User: The target is a MIR domain-containing protein from Mucorales: MSDEERDFEEQQEEEEQEEQQEEYETGNRPENNVVRYGDAICLKHDATGKFLTSKEEGYSHDGTSGQQIVFTNDYEDDESQEWLVLPVAGTDQELGGEVGFDDEFKLKHKETGRYLHSHPDIPSPVTGQQEVTGFGGDDETDENDIWVLQAFPDHEYPEEDYLWHLDIPLVIRHKMTGQTLHSHDEEFGDGNEVTGYVGTDDNDKWIVAFE

The starting design is a 94-residue minibinder: QSSSRDAREPAPPEERAAVLAELRGVLAELRAQVAKLSRDAPVLAGRLDDVEATLDDWEENDGPGATRSELRRFKARIMRRLRRILAEIERAQQ

Modelled complex:
């Protein structure tokens, strides 16, 4: 075998291995009605019908972190309302894997690249609940970017696989503080305030939807 | 809308113990497979250690109060993790 034939065979093997090890393509909407790590989703607040939204603008209220605002707004069908569902470092999660009840994840804002984030003892702008922000990015992340998917108490889920299906109401709980992603009829930004909330009620229900 | 006292009761201790034993049995089988690997064995053993730590923590903290529904969801979660690890083991065997 000549050196050229050996180099060609090695290059073909590397290309085949790279194709076999190619990562799940990120940024697409969920397929087969199940959210997977790497998918882009929109999150509809069940009680108000508004969608989780962010933009490159900081909070300015008393006691704020100054980090990027998060609020709900009417559906706009753009990247301001799209969130990448990402694995948590140090876990067995991988891109393309199904996300299920009680699994951890991060939400990366597609338009700005910041993670959905929260921190204890920082008040939200209108109600003084827990502030929810966009924070960091590719190289800057911490444990306050981690959220947990949970069943809403007493809700019946007909799919017994306990996966993150579209169009079902679920709770998104902040791992480090135990507070839930929450919204209500208090105005902020172009829509309604989003907070971390100490309890669980109908305003903690979020639905993956694209309308 | 269904809310009965039976639905909110903790699962019987024997049902909880049976689920934990089943999950630990699958874990032990995967450990035996990892022990035979010529590559990736330390990484995959570490992933199995993480699952076992999760089982131990749940058994001590959340398990005693878990309803049947919560027990089923926990089992589904652990099985998702074990299936991911099995897929990695199978790739490492090729």
């Amino acid at each position: 075998m000549s050196d050229e034939e050996r180099d060609f065979e090695e290059q073909q093997e590397e290309e085949e291995q790279e194709e076999q090890q190619e990562e799940y393509e990120t940024g697409n909407r969920p397929e087969n009605n199940v959210v997977r790590y790497g998918d882009a989703i929109c999150l509809k607040h069940d009680a108000t019908g508004k969608f989780l939204t962010s933009k490159e603008e900081g909070y300015s209220h008393d006691g704020t972190s100054g980090q990027q605002i998060v609020f709900t707004n009417d559906y706009e069908d753009d990247e301001s309302q799209e969130w990448l569902v990402l694995p948590v470092a140090g876990t067995d999660q991988e891109l393309g894997g199904e996300v299920g009840f009680d699994d951890e994840f991060k939400l990366k804002h597609k338009e700005t690249g910041r993670y959905l984030h929260s921190h204890p003892d920082i008040p939200s702008p209108v109600t003084g609940q827990q502030e929810v922000t966009g924070f960091g990015g590719d190289d800057e992340t911490d444990e306050n970017d981690i959220w947990v998917l949970q069943a809403f108490p007493d809700h019946e889920y007909p799919e017994e696989d306990y996966l993150w299906h579209l169009d079902i109401p679920l709770v998104i709980r902040h791992k480090m503080t135990g507070q839930t992603l929450h919204s209500h009829d208090e105005e902020f930004g172009d829509g309604n305030e989003v907070t971390g909330y100490v309890g669980t009620d109908d305003n903690d229900k979020w639905i993956v939807a694209f309308e | 809308q269904s809310s009965s006292r039976d639905a909110r009761e903790p699962a019987p201790p024997e049902e909880r113990a049976a689920v934990l034993a089943e999950l630990r049995g699958v874990l032990a089988e995967l450990r035996a497979q990892v022990a035979k690997l010529s590559r990736d064995a330390p990484v995959l053993a570490g992933r199995l250690d993480d699952v076992e730590a999760t089982l131990d923590d749940w058994e001590e903290n959340d398990g005693p109060g878990a309803t049947r529904s919560e027990l089923r969801r926990f089992k589904a979660r652990i099985m998702r993790r074990l299936r991911r690890i099995l897929a990695e083991i199978e790739r490492a065997q090729q």

Where do they meet?

Advisor: All structures and binding outcomes here are computed, not measured. The binder's third helix lies along an acidic site of loops and strands, where its arginines pair with target D92, E94 and D103. Beside these, target F101, A151 and Y162 offer a more hydrophobic surface.

User: I'll compare each design with the parent sequence, meaning the best so far. Binder R80 touches target G100, the F101 backbone and D103, while binder R81 pairs with target D92. Does R80W with R81K cost us any binding?

Advisor: Yes, predicted binding falls. In a different pose, W80 lies against target F101, D102, A151 and Y162, and K81 pairs with target E160. Losing the original salt bridges may matter, but either mutation could be responsible.

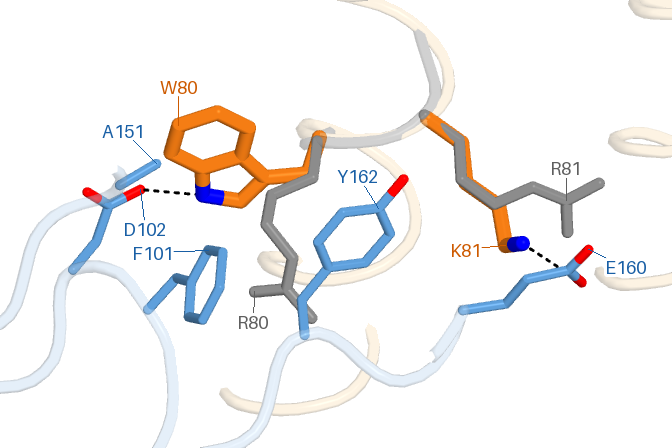
R80W and R81K near target F101, E160 and Y162, with the old binder overlaid on the new pose, old side chains gray, new ones orange and target residues blue. Each close-up shows one of several predicted models, with close polar atoms joined by dashes; a bond that most other predictions lack is treated as absent in the text.

User: Binder R73 rests against target F101, A151 and Y162. Is R73I expected to keep, gain or lose binding?

Advisor: It is likely to gain a great deal, and this becomes the parent sequence. I73 contacts target F101, D102 and Y162, and a shifted pose pairs binder R8 with target D154. A compact hydrophobic side chain probably suits the aromatic patch better than a long, charged one.

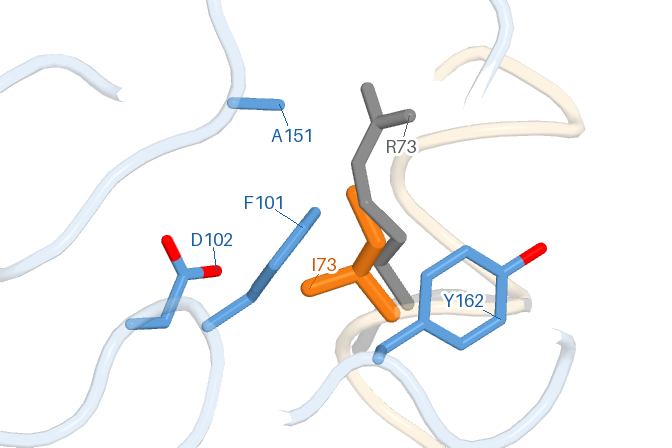
R73I beside target F101, D102, A151 and Y162.

User: Binder R91 now only grazes target E94. Would R91E loosen the grip?

Advisor: No, the predicted grip stays about the same, so the parent sequence stands. E91 makes no lasting contact, and there was apparently little to lose in this pose.

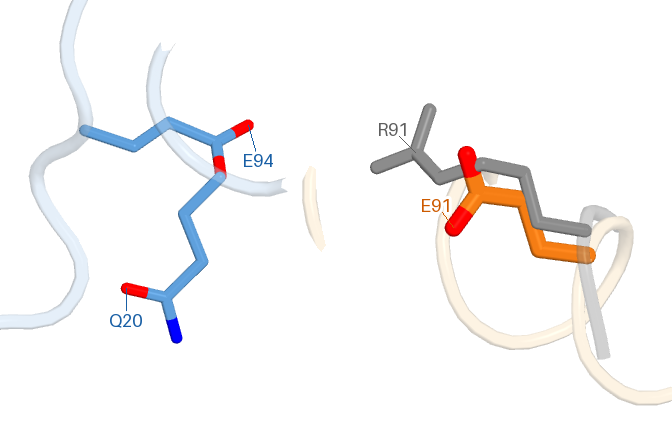
R91E with target Q20 and E94.

User: Binder E88 sits near the like charge of target E94. How does binding shift, if at all, with E88Q?

Advisor: It shifts upward in the prediction, and E88Q is carried forward. Q88 lies against target E94 and hydrogen-bonds to the D92 backbone. The pose adjusts, bringing binder R47 and R81 against target D92 and bonding binder R77 to the target's D102 backbone. The neutral amide plausibly relieves repulsion while supplying a hydrogen-bond donor.

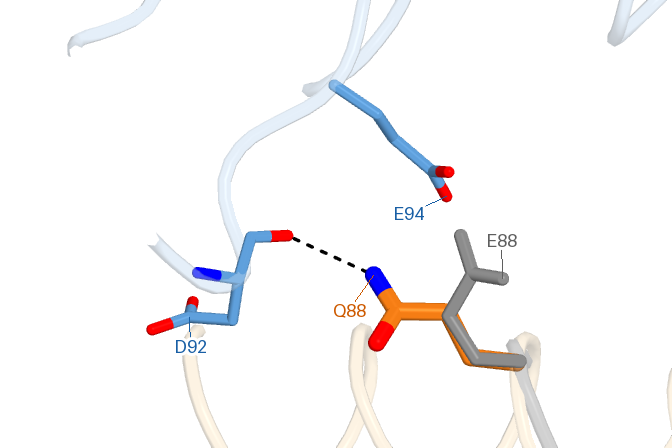
E88Q beside target D92 and E94, with the old binder overlaid.

User: Binder R84 lies against target Q93 and forms a salt bridge with D92. Does R84L undermine what the parent sequence does well?

Advisor: Yes, modelled binding weakens. L84 touches target E94 instead, and the contacts just gained by binder R47, R77 and R81 disappear as the pose moves. This acidic spot seems to favor a positive charge.

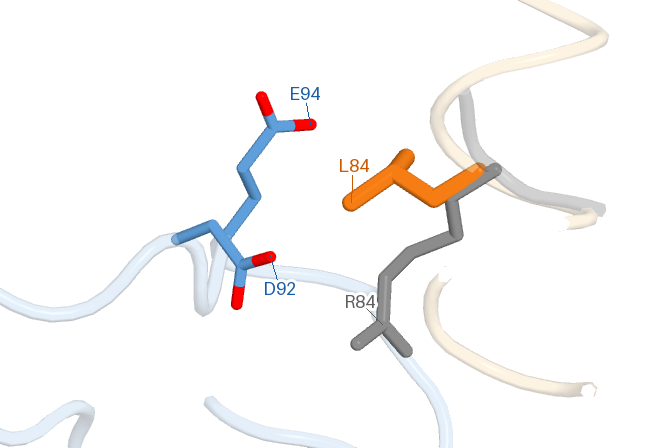
R84L beside target D92 and E94, with the old binder overlaid.

User: Binder S69 has no stable partner on the target. Indicate whether S69Q raises, lowers or preserves binding.

Advisor: It roughly preserves predicted binding and is not kept. Q69 reaches target Y162 and the backbones of H155 and Y157 in a shifted pose. These contacts don't explain the lack of gain.

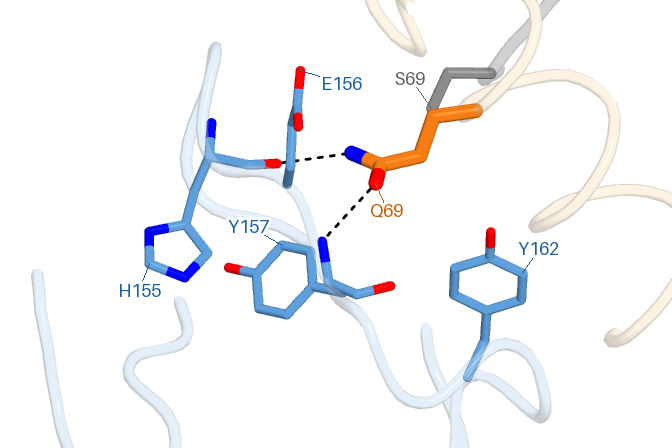
S69Q with target H155, Y157 and Y162.

User: Binder S38, in a loop, also lacks a steady contact. Does S38E cost anything?

Advisor: No, computed binding holds, and the parent sequence stays. Although the pose moves, E38 finds no partner either, which probably explains the tolerance.

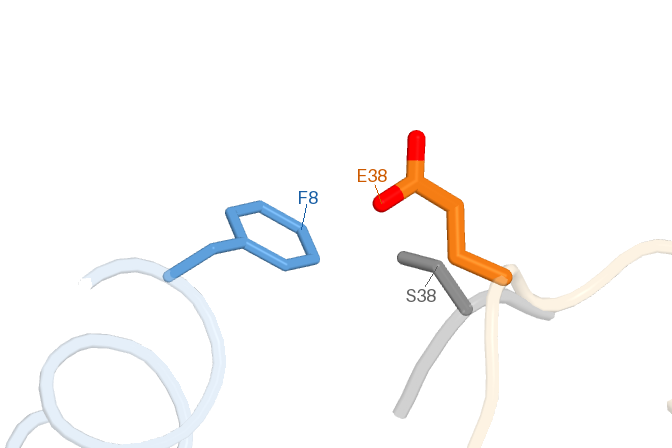
S38E with target F8, with the old binder overlaid.

User: Binder R77 engages target D102 and D103, while binder R80 bonds to the target's F101 backbone and pairs with D103. Should R77K with R80M keep, gain or lose binding?

Advisor: A large loss is predicted. K77 still touches target D102, and M80 meets target G100 and L163, but both positions give up their backbone hydrogen bonds and salt bridges. That probably hurts, though this design cannot separate the mutations.

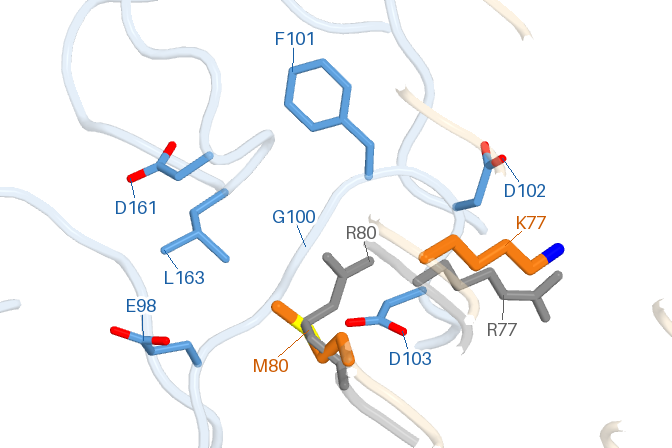
R77K and R80M among target G100, D102, D103 and L163.

User: Binder Q88 contacts target E94 and the D92 backbone. If Q88K were made, would it lose grip?

Advisor: Yes, its grip is expected to loosen. K88 only brushes target E94, and binder R47, R77 and R81 lose contacts as the pose shifts. The amide's fit may matter more here than an opposite charge.

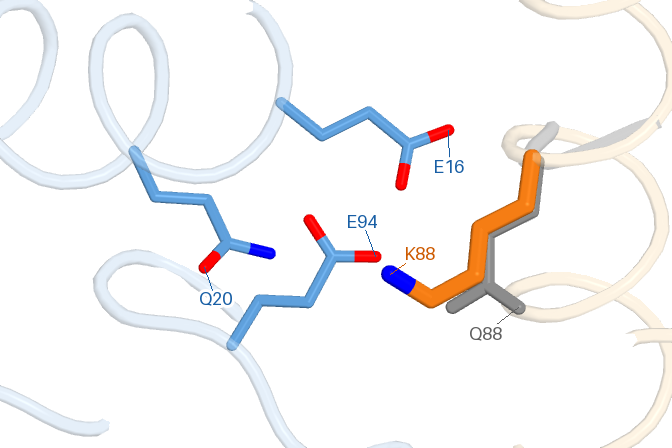
Q88K with target E16, Q20 and E94, with the old binder overlaid.

User: The binder's terminal Q94 skims target E14. How does binding shift if Q94Y accompanies Q88K, which again replaces the amide beside target D92 and E94?

Advisor: Predicted binding shifts downward. Y94 has no regular target contact. K88 keeps the bond to the target's D92 backbone this time, but binder R77 and I85 lose contacts, so that bond alone seems insufficient.

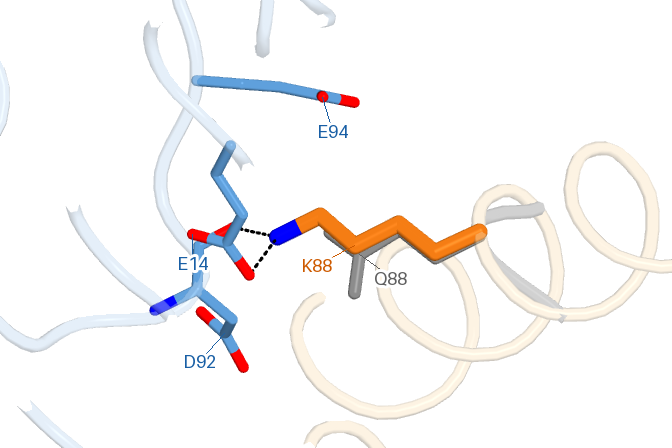
Q88K with target E14, D92 and E94, with the old binder overlaid.

User: Binder R80 holds target G100, F101 and D103. Does R80I undermine the parent sequence?

Advisor: Yes, severely, according to the prediction. I80 touches only target L163. Binder R84 picks up target D103 and the E98 backbone without rescuing binding, suggesting that the polar contacts are needed from position 80 itself.

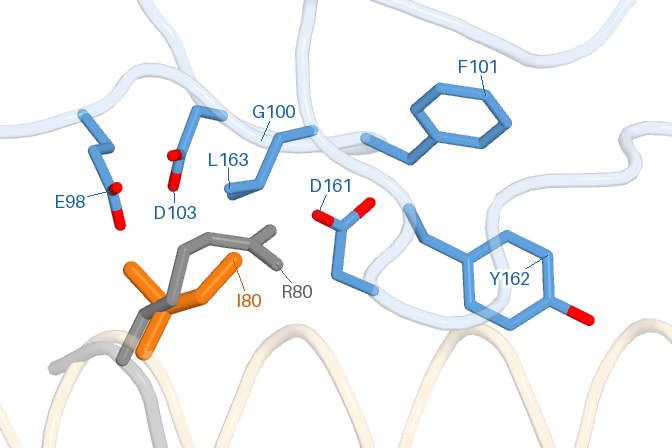
R80I among target G100, F101, D103 and L163.

User: Binder R72 lies against target Y162 and hydrogen-bonds to it. Indicate whether R72L raises, lowers or preserves binding when R80T also replaces the arginine at target F101 and D103.

Advisor: The pair lowers computed binding sharply. L72 scarcely reaches target Y162, and T80 only grazes target D103 and L163. Both may be too short, though their separate effects are unknown.

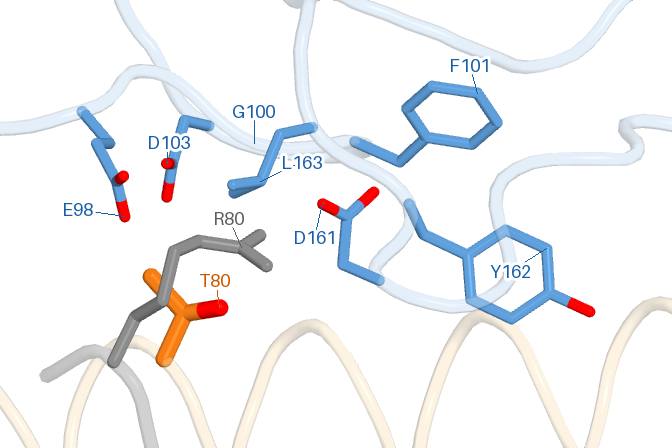
R80T among target F101, D103, Y162 and L163.

User: Binder R80 and Q88 bond to the backbones of target F101 and D92, respectively. Does R80V with Q88N cost us binding?

Advisor: Yes, the predicted loss is large. No reliable pose emerges, so contacts cannot explain the result.

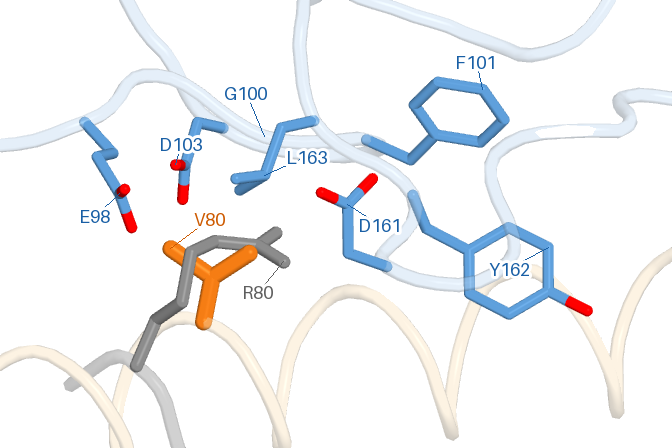
R80V with target G100, F101 and D103.

User: Is R80M alone, replacing the arginine that meets target G100, F101 and D103, expected to keep, gain or lose binding?

Advisor: It is expected to lose heavily, even with binder R77 intact. M80 rests against target G100 and L163 without the hydrogen bond or salt bridge. A long, flexible side chain apparently cannot stand in for arginine's charged, hydrogen-bonding tip.

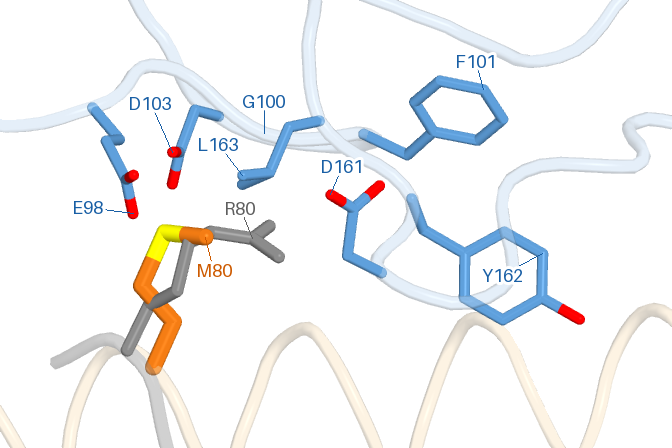
R80M among target G100, F101, D103 and L163.

User: Would R72F lose grip, given that binder R72 both touches and hydrogen-bonds to target Y162?

Advisor: No, the modelled grip is about the same, and the parent sequence stays. F72 still lies against target Y162, so packing may be enough there.

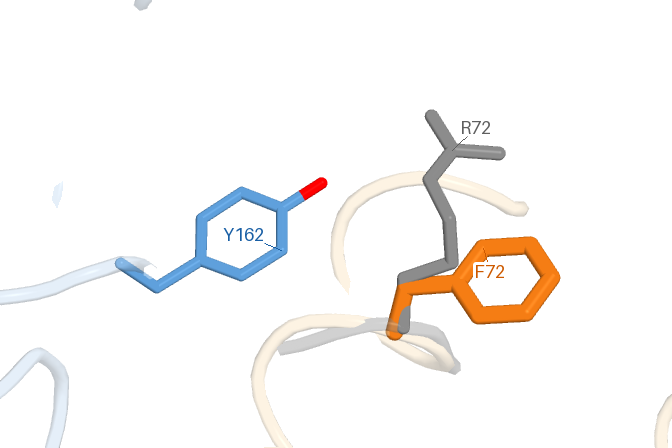
R72F beside target Y162.

User: In the current parent sequence, binder R91 hydrogen-bonds to target Q21 and pairs with E94. How does binding shift with R91Y?

Advisor: The predicted shift is downward. Y91 touches target Q21 but loses the salt bridge, and binder R77, I85 and Q88 also lose contacts. R91E was tolerated before E88Q, when this arginine was hardly engaged, so its value probably depends on the pose.

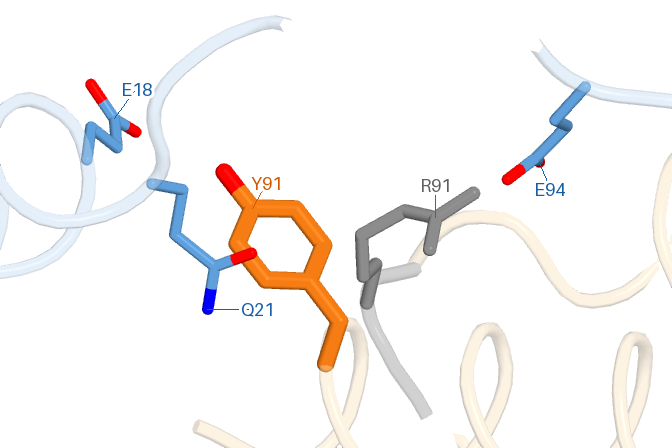
R91Y with target E18, Q21 and E94.

User: Binder R72 bonds to target Y162, and binder R77 bonds to the target's D102 backbone and pairs with D103. Does R72W with R77Y undermine the parent sequence?

Advisor: No, it builds on it, improving predicted binding, and both mutations are kept. W72 lies against target Y162, and Y77 against target D102 and D103. Binder R47, R80 and R84 gain hydrogen bonds to the backbones of target T91, Y162 and E98, respectively. The rings may seat the helix better, but neither can be credited alone.

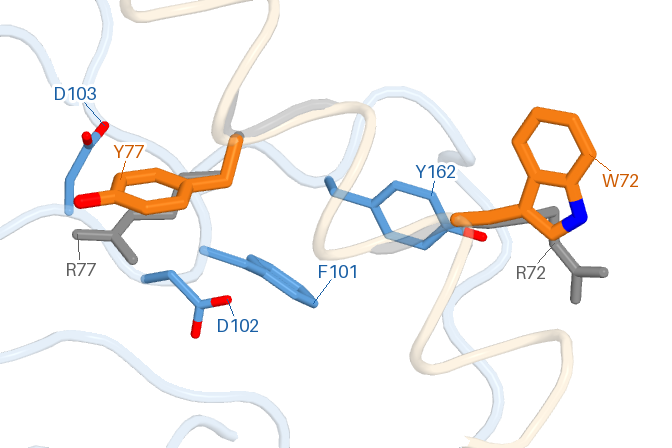
R72W and R77Y beside target D102, D103 and Y162, with the old binder overlaid.

User: Which design is best overall?

Advisor: The one carrying R72W, R73I, R77Y and E88Q, which has a confidently modelled interface and is predicted to bind far better than the start: QSSSRDAREPAPPEERAAVLAELRGVLAELRAQVAKLSRDAPVLAGRLDDVEATLDDWEENDGPGATRSELWIFKAYIMRRLRRILAQIERAQQ

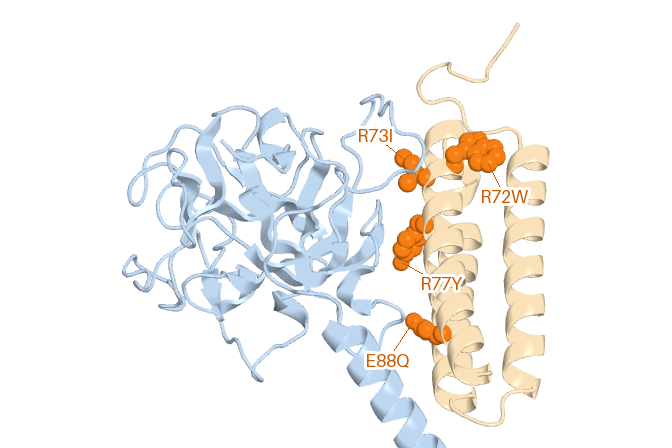
The final complex, with the target pale blue, the binder pale orange and the side chains changed from the start as orange spheres.

User: What does this target want from a binder?

Advisor: The predictions favor a helix that combines charged anchors with hydrophobic packing. Binder R80 is central, reaching target D103 and the F101 backbone, and every design replacing it fares worse. Arginine is also favored at binder 84, facing target D92, and at binder 91 once it engages target E94.

At the target's F101 and Y162 patch, they favor isoleucine at binder 73, with tryptophan at 72 and tyrosine at 77 as a pair alongside. At binder 88, neutral glutamine does better than glutamate or lysine. The mutations at binder 38 and 69 make little difference.

They argue against trading the engaged arginines at 80, 84 and 91 for hydrophobic or aromatic side chains, and against assuming that an acidic target rewards positive charge everywhere.